# Antibody Fv variants against a YchJ-like protein

The target was a bacterial YchJ-like middle NTF2-like domain-containing protein.

Target sequence: MPTETNGLCPCGSQKEYRDCCGRFLEKKALPPTAEALMRSRYTAYVKGDLDYLVETDFHEVDREATKAWMQSATFYRLEILKVYRGKALDKKGRIEFKAWYRDEEGEERIHHELSDFEKYKGRWYYSGGLAAT

Starting Fv, numbered sequentially along each of VH and VL: VH: EVQLVQSGAEVKKPGESLKISCKGSGYTFTRAYIGWVRQMPGKGLEWMGLINPSIGSTEYSPSFQGQVTISADKSITTAYLQWSSLKASDTAMYYCARIVTGRTTFVDSWGQGTLVTVSS VL: DIVMTQTPLSSPVTLGQPASISCRSSQSLLAENGKTYLSWLQQRPGQPPRLLIYEVSKRFSGVPDRFSGSGAGTDFTLKISRVEAEDVGVYYCMQMLGVIFTFGGGTKVEIK

In silico complex, binder last:
């Protein structure tokens, strides 16, 4: 990725990847909050880590459709707009976020979503989302 | 085969409470959002709101916020629409609807409707 | 809320002839991801609604190809190329941009 900053986490936390989302994608720790999970799933999209997206979705994932989406979008910016619950001791969370990407034609687009998260057996999962505006 | 089966018709008086149901089958209930739609006699369709049955999160149309409660019990694959105090103006047909979300958004399945009649 | 305005209110059509229904939104339905969340529904007499078209022009499974959708931005059209007796009913456009959805007022298609 010509716009990717070496060492820094793609999620925009300003932390090194290995100390941020890399801990989760490389299975060295579990995301402790819904926000940490959401940031790690964004980073998985950036890095093309389909397995991580499948493993962190509460429901069965259409792998081919998800792979096609990852390949068709080049994500370059994440902004978290609002967090509703999802702290370490919570079992539910909602996050509104924007993810900027370039589509296959090179047009700049925004994925704007109000996403639902739930904790099941000590692990956070993505549990659905609605398009936001 | 995806099916949404609603509870039967209701005849109520103003001020009474009511809870109508929508039972989903033929799919994983928690994977899709459920919406509610009102159709007053001889009128068009009105969006009331929706729920994610997996976690119970809801979104209401502004004109219905505070007027109804949308809920779900995922253990019996059922969504609910509830009034604490019915008005004559609540007389209508009520539909539940399954909402596909993610890469696209559309309603792909509808319940048969529940007629609610509120009269003194 | 996004206001959806349908015309005509009623469309009497001779069997086998085309029908065209217009839907206009109060603001663009083009989402920030480049998609347009506009659906068309059919409600036959005494029945619940059913989906015909989503994302402006995509036919839902089992919908005959005589139904087609077109449009962009704020202006959308549903066409029935040759109306059949089973097409009698009320047609609604529905916008699903964001988390608050709205319907058009409906267009009654009937055989004259």
């Amino acid at each position: 990725m010509p716009t990717e900053t070496n060492g820094l986490c793609p999620c925009g936390s300003q932390k090194e990847y290995r100390d941020c989302c890399g801990r989760f994608l490389e299975k060295k720790a579990l995301p402790p909050t819904a926000e940490a999970l959401m940031r790690s799933r964004y980073t998985a999209y950036v890095k093309g880590d389909l397995d991580y997206l499948v493993e962190t979705d509460f429901h069965e994932v259409d792998r081919e459709a998800t792979k096609a989406w990852m390949q068709s979008a080049t994500f370059y910016r994440l902004e978290i707009l609002k967090v509703y619950r999802g702290k370490a001791l919570d079992k539910k969370g909602r996050i509104e976020f924007k993810a900027w990407y370039r589509d296959e034609e090179g047009e700049e687009r925004i994925h704007h979503e109000l996403s639902d998260f739930e904790k099941y057996k000590g692990r956070w999962y993505y549990s659905g989302g609605l398009a936001a505006t | 085969e995806v099916q949404l089966v609603q509870s039967g018709a209701e005849v109520k008086k103003p001020g009474e409470s009511l809870k109508i149901s929508c039972k989903g089958s033929g799919y994983t209930f928690t994977r899709a959002y459920i919406g509610w739609v009102r159709q007053m006699p001889g009128k068009g369709l009105e969006w009331m709101g929706l729920i994610n049955p997996s976690i119970g999160s809801t979104e209401y149309s502004p004109s219905f916020q505070g007027q109804v409660t949308i809920s779900a019990d995922k253990s019996i694959t059922t969504a609910y629409l509830q009034w604490s105090s019915l008005k004559a103006s609540d007389t209508a047909m009520y539909y539940c609807a399954r909402i596909v979300t993610g890469r696209t958004t559309f309603v792909d399945s509808w319940g048969q409707g529940t007629l609610v009649t509120v009269s003194s | 809320d996004i206001v959806m305005t349908q015309t005509p209110l009623s469309s009497p059509v001779t069997l086998g002839q085309p029908a065209s229904i217009s839907c206009r939104s109060s603001q663009s339905l083009l989402a920030e991801n480049g998609k347009t969340y506009l659906s068309w529904l059919q409600q036959r007499p005494g029945q619940p609604p059913r989906l015909l078209i989503y994302e402006v022009s995509k036919r839902f499974s089992g919908v005959p190809d005589r139904f087609s959708g077109s449009g962009a931005g704020t202006d959308f059209t549903l066409k029935i190329s040759r109306v059949e007796a089973e097409d009698v009913g009320v047609y609604y456009c529905m916008q699903m941009l964001g988390v608050i959805f709205t319907f058009g007022g409906g267009t009654k298609v009937e055989i004259k």

All structures and outcomes described here were computed, and none rests on a binding measurement.

## Design 1: VH Y33→V and S54→Y

VH Y33, in CDR-H1, lay against target G128, G129 and L130 and hydrogen-bonded to D116 and the G129 backbone. VH S54, in CDR-H2, hydrogen-bonded to target E118 and S127. With valine and tyrosine in their places, predicted binding was greatly reduced, and the starting design was retained. No reliable pose emerged. Lost hydrogen bonds or crowding by the new tyrosine could be responsible, but the replacements were not separated.

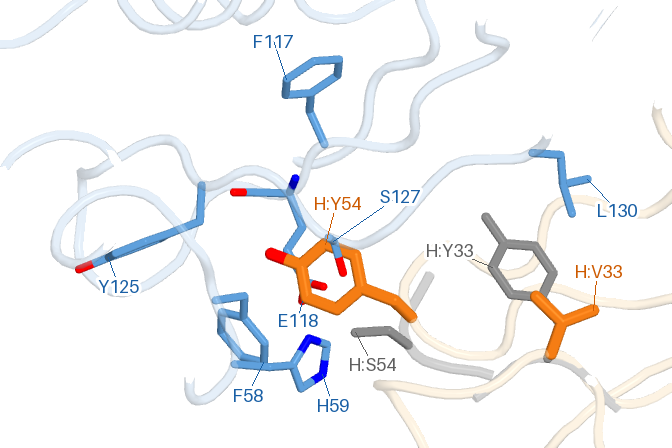
VH Y33→V and S54→Y laid onto the earlier pose near target E118, S127 and L130, with old side chains gray, new ones orange and target residues blue. Dashes in these pictures mark polar contacts in a single prediction; the discussion ignores those that don't recur across predictions.

## Design 2: VH G102→A

Alanine replaced VH G102, a CDR-H3 residue that only grazed target G129. Predicted binding was essentially unchanged, so glycine stayed. The alanine brushed target H111, E113, Y126, G129 and A131, while VH N52 and T101 gained packing against target D116 and L130, respectively. A methyl group probably buried too little surface to matter.

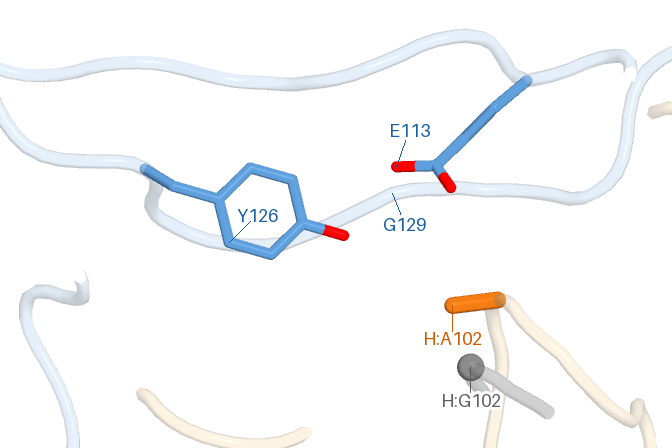
VH G102→A with target E113, Y126 and G129.

## Design 3: VH Y33→Q and T58→W

Glutamine replaced VH Y33 beside target D116 and G128–L130, and tryptophan replaced VH T58 in CDR-H2, which lightly touched target R94. The pair came out far behind in the prediction and was dropped. The Fv could not be placed with confidence. Glutamine can form hydrogen bonds but lacks a ring to pack with, which may explain the loss, although the bulky tryptophan may also have contributed.

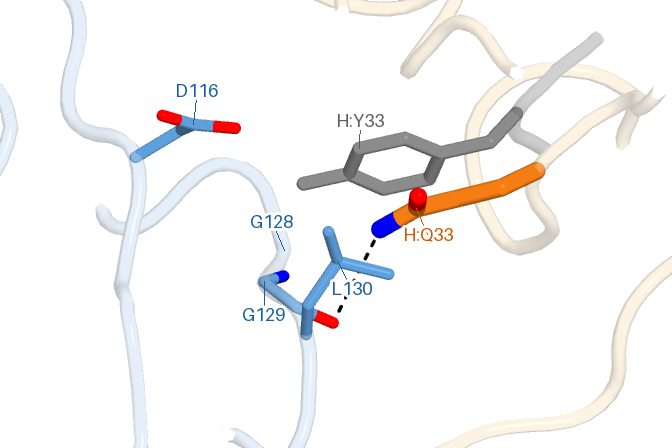
VH Y33→Q with target D116, G128, G129 and L130.

## Design 4: VH Y33→G

This replacement removed the side chain that linked target D116 to the G128–L130 stretch. The modelled interface deteriorated sharply, and tyrosine was kept. There was no dependable pose. Since nothing else had changed, the pose appeared to rely on the tyrosine, though glycine may also have loosened the loop.

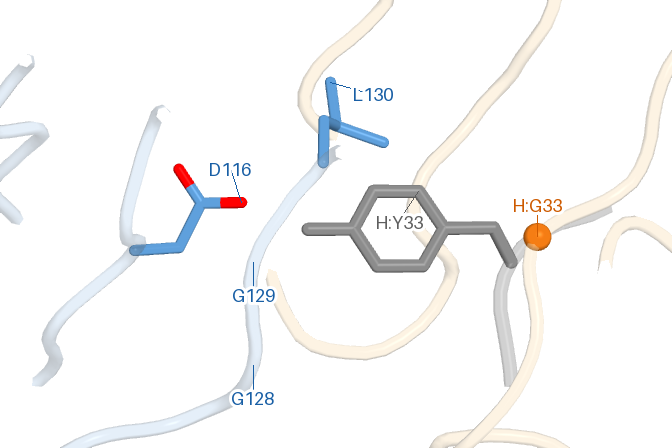
VH Y33→G beside target D116 and G128–L130.

## Design 5: VL V99→F

VL V99, in CDR-L3, rested against target L130 and was replaced by phenylalanine. Predicted binding was reduced, leaving the starting design in front. The ring kept the L130 contact and reached target L114 and A132, but VL E32 lost its hydrogen bond to target H112. The added bulk may have disturbed the neighbouring polar contacts.

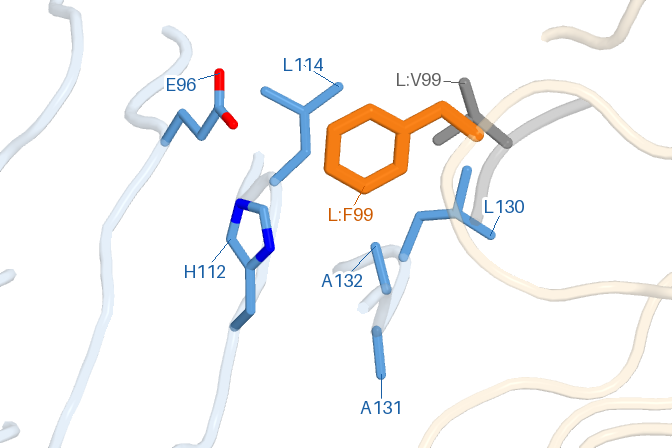
VL V99→F among target H112, L114, L130 and A132.

## Design 6: VH I55→T

In CDR-H2, VH I55 packed against target K92, D116 and E118, and its backbone hydrogen-bonded to K92. With threonine there, the modelled interface improved, making this the best design so far. VH T55 kept the backbone bond and packed only against E118. A small polar side chain probably suited this charged patch better than a hydrophobic one.

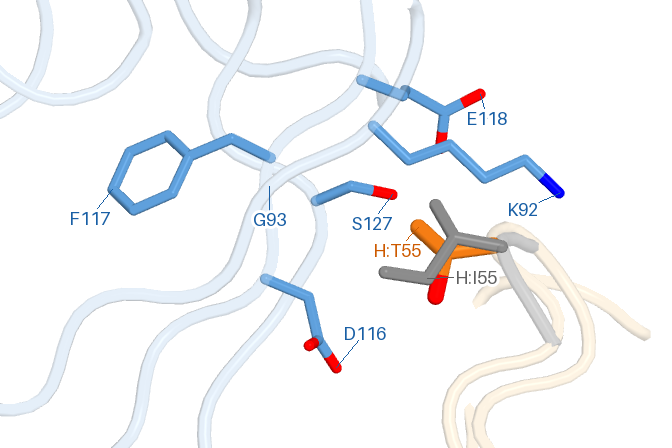
VH I55→T with target K92, D116 and E118.

## Design 7: VH Y33→E

In the design carrying VH T55, glutamate replaced VH Y33, which still hydrogen-bonded to target D116 and the G129 backbone and covered G129 and L130. The variant fell far behind in the prediction and was discarded. No trustworthy pose was found. Losing the tyrosine was the likely cause, perhaps made worse by a negative charge near D116.

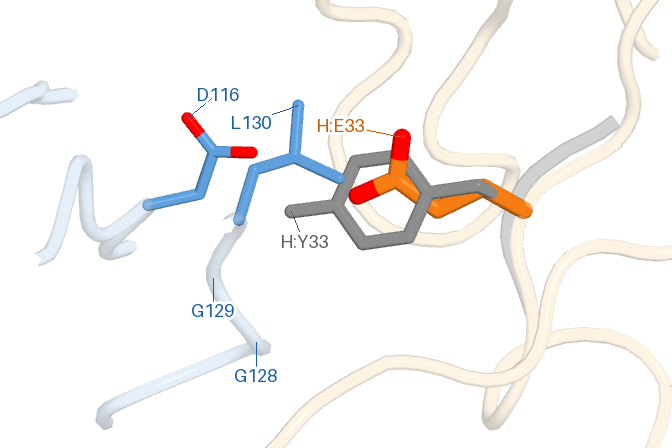
VH Y33→E near target D116, G129 and L130.

## Design 8: VH R103→L

Leucine replaced VH R103, which leaned from CDR-H3 onto W69 in a target helix. The prediction was about level with the best design so far, and arginine remained. Leucine also packed against W69, suggesting that this contact drew on nonpolar surface more than on charge.

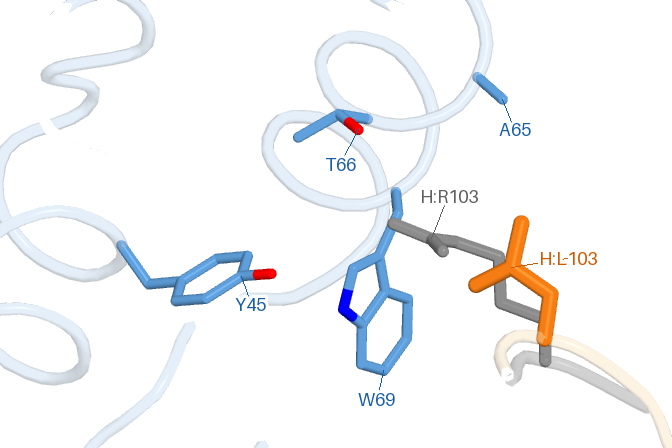
VH R103→L with target A65, T66 and W69.

## Design 9: VL E32→V

VL E32, in CDR-L1, formed a salt bridge with target K98 and a hydrogen bond with H112. It also packed against target I110, and their backbones were hydrogen-bonded. Replacing it with valine greatly reduced predicted binding, so glutamate was retained. The pose became uncertain, plausibly because a short nonpolar side chain could supply neither the charge nor the acceptor for H112.

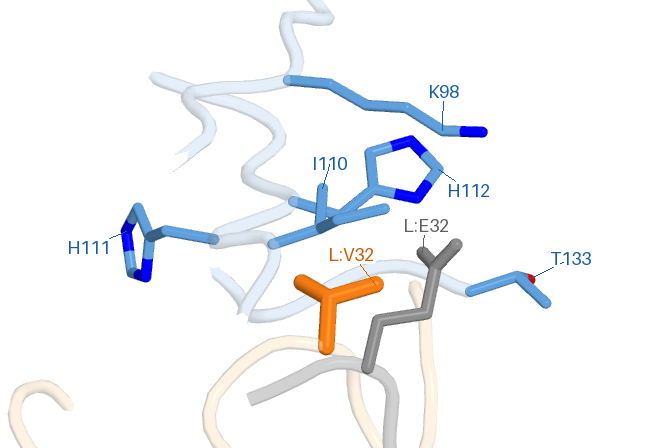
VL E32→V with target K98, I110 and H112.

## Design 10: VH G56→S

Serine took the place of VH G56, a CDR-H2 residue in faint contact with target K92. Predicted binding hardly changed, and the replacement was not carried forward. Serine met K92 just as faintly, so its hydroxyl apparently found no useful partner.

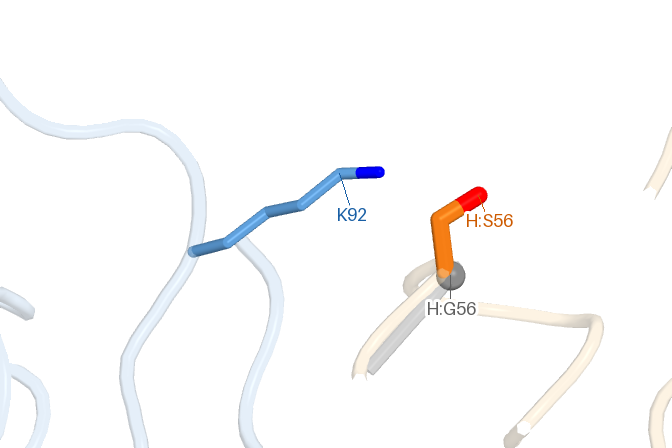
VH G56→S beside target K92.

## Design 11: VL G98→I and V99→I

Isoleucine went into adjacent CDR-L3 positions: VL G98, which skimmed target A131–T133, and VL V99, which contacted target L130. The modelled interface deteriorated, and both were reverted. VL I98 only grazed T133, while VL I99 packed against target L114 and A132 in place of L130. VH T101 picked up contact with L130, but the bond from VL E32 to target H112 was lost, as in design 5. Extra bulk in this loop again seemed unfavorable, though neither replacement could be blamed individually.

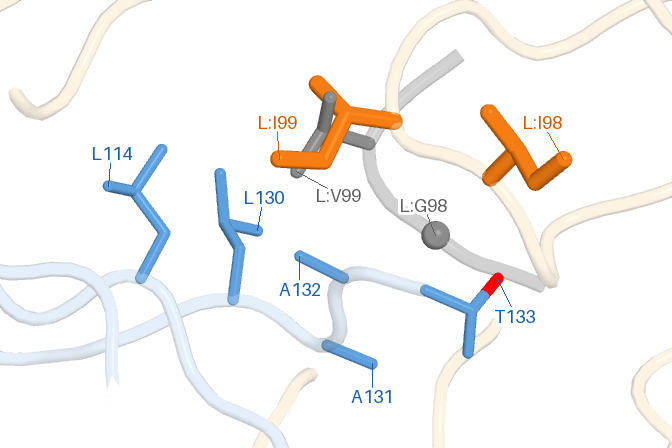
VL G98→I and V99→I with target L114 and L130–T133.

## Design 12: VH Y33→T and VL L97→Q

Threonine replaced VH Y33, the partner of target D116, G129 and L130, and glutamine replaced VL L97, which lay against target T133 from CDR-L3. This design came out far behind in the prediction and was set aside. VH T33 made no stable target contact, while VL Q97 packed against and hydrogen-bonded to target Y84. The pose shifted: VH T30 and S57 lost their packing against target H59 and R94, and framework VH K74 lost its salt bridge to target E118. This was consistent with the tyrosine anchoring the pose, although the glutamine may have played a part.

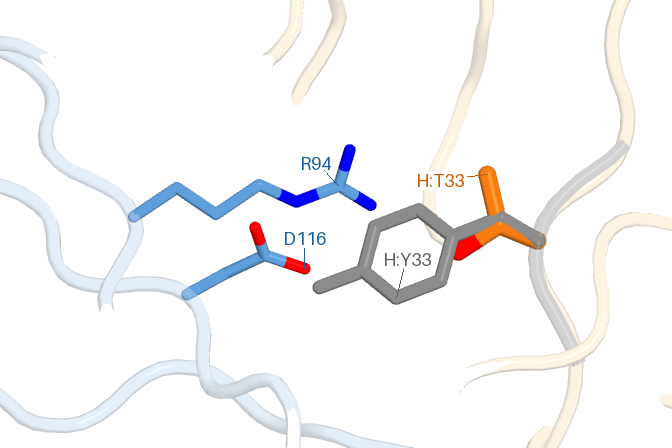
VH Y33→T near target R94 and D116, with the old binder laid onto the new pose.

## Design 13: VH R103→M

VH R103, next to target W69, was replaced by methionine. The modelled interface held about steady, and arginine was again kept. Methionine preserved the W69 contact as leucine had, so several side chains with a nonpolar stretch seemed able to serve here.

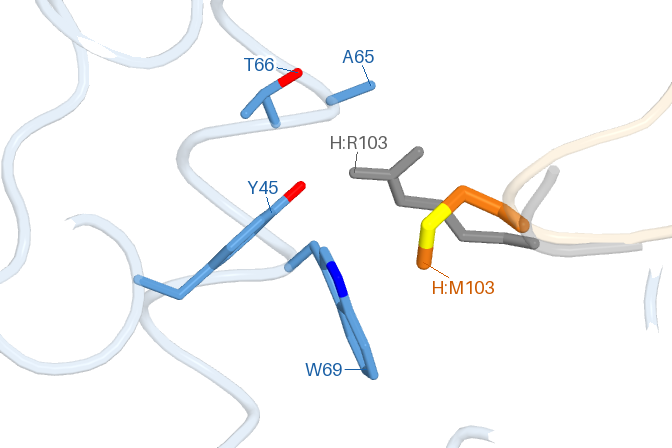
VH R103→M near target A65, T66 and W69.

## Design 14: VH T105→Q

Glutamine replaced VH T105, a CDR-H3 residue with no persistent target contact. Predicted binding was improved, and this became the best design so far. VH Q105 packed against target A131 and hydrogen-bonded to its backbone, and VH Y33 regained packing against target G128. The longer side chain probably bridged a gap that threonine could not span.

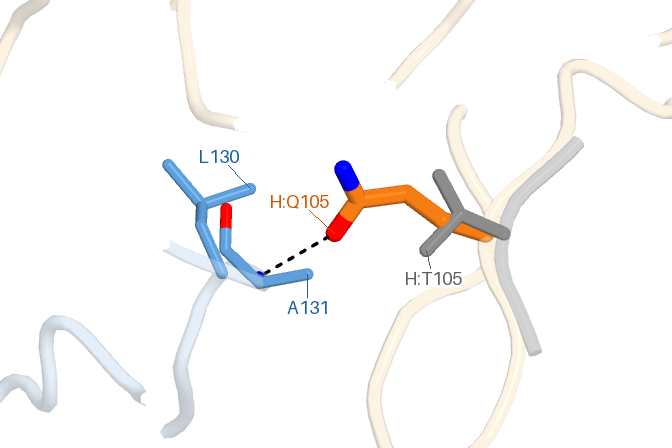
VH T105→Q with target L130 and A131.

## Design 15: VL A31→G and N33→D

In CDR-L1, VL A31 had no lasting target contact, while VL N33 was hydrogen-bonded backbone to backbone with target I110. Changing them to glycine and aspartate left predicted binding about the same, and neither was adopted. VL G31 likewise made no steady contact, and VL D33 kept the backbone bond, which presumably depended little on the side chain.

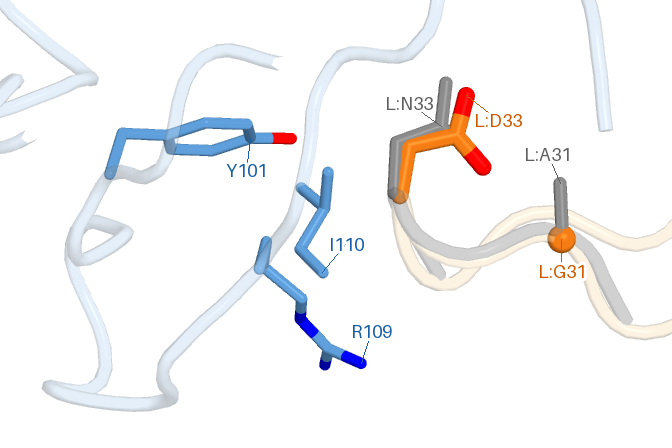
VL A31→G and N33→D with target Y101, R109 and I110.

## Design 16: VH A32→H and G102→F

Histidine replaced VH A32 in CDR-H1, which had no regular target contact, and phenylalanine replaced VH G102, which just reached target G129. The pair came out ahead in the prediction and was kept. VH H32 made no steady contact either, whereas VH F102 packed against target A65 and W69. VH T101 lost its hydrogen bond to the G129 backbone. The ring may have helped by reaching a helix that alanine had not, but an indirect contribution from the histidine could not be excluded.

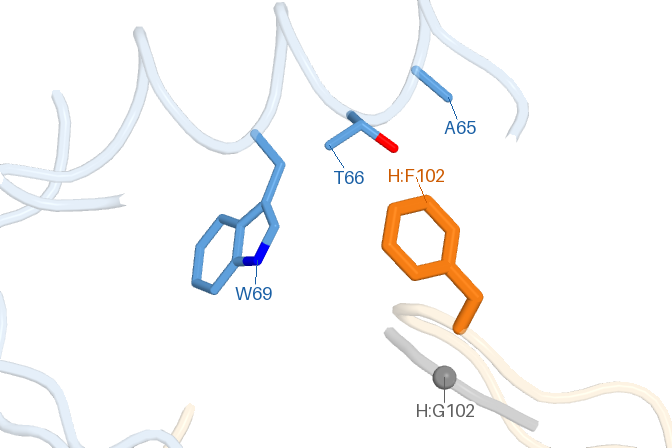
VH G102→F with target A65, T66 and W69.

## The best design and what the predictions favored

Design 16 was the best overall, carrying VH A32→H, I55→T, G102→F and T105→Q with VL unchanged. It finished far ahead of the start in the prediction, with a confidently modelled interface.

Final sequence: VH: EVQLVQSGAEVKKPGESLKISCKGSGYTFTRHYIGWVRQMPGKGLEWMGLINPSTGSTEYSPSFQGQVTISADKSITTAYLQWSSLKASDTAMYYCARIVTFRTQFVDSWGQGTLVTVSS VL: DIVMTQTPLSSPVTLGQPASISCRSSQSLLAENGKTYLSWLQQRPGQPPRLLIYEVSKRFSGVPDRFSGSGAGTDFTLKISRVEAEDVGVYYCMQMLGVIFTFGGGTKVEIK

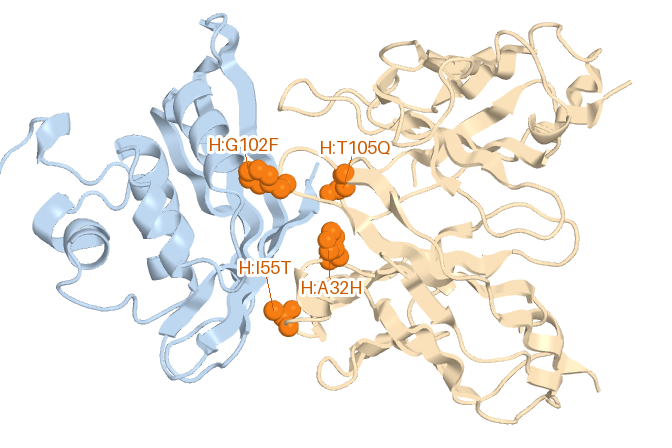
The whole final complex, with the target pale blue, the binder pale orange and side chains that differ from the start as orange spheres.

The predictions favored keeping VH Y33, with its ring against target G128–L130 and its hydroxyl available for hydrogen bonding, and the acidic VL E32, facing target K98 and H112. Around target D116 and E118, the modelled interface used small polar residues (VH N52, S54, T55 and S57), flanked by salt bridges from VH E59 to target R94 and from VH K74 to target E118.

In CDR-H3, they favored a glutamine at VH 105, long enough to reach the target A131 backbone, and probably an aromatic ring at VH 102 against target A65 and W69, though this was tried only alongside VH H32. Arginine, leucine and methionine served about equally at VH 103.

The changes to avoid, by these predictions, were smaller or nonaromatic residues at VH 33, a nonpolar residue such as valine at VL 32, and added bulk at VL 98–99, where glycine and valine fared best.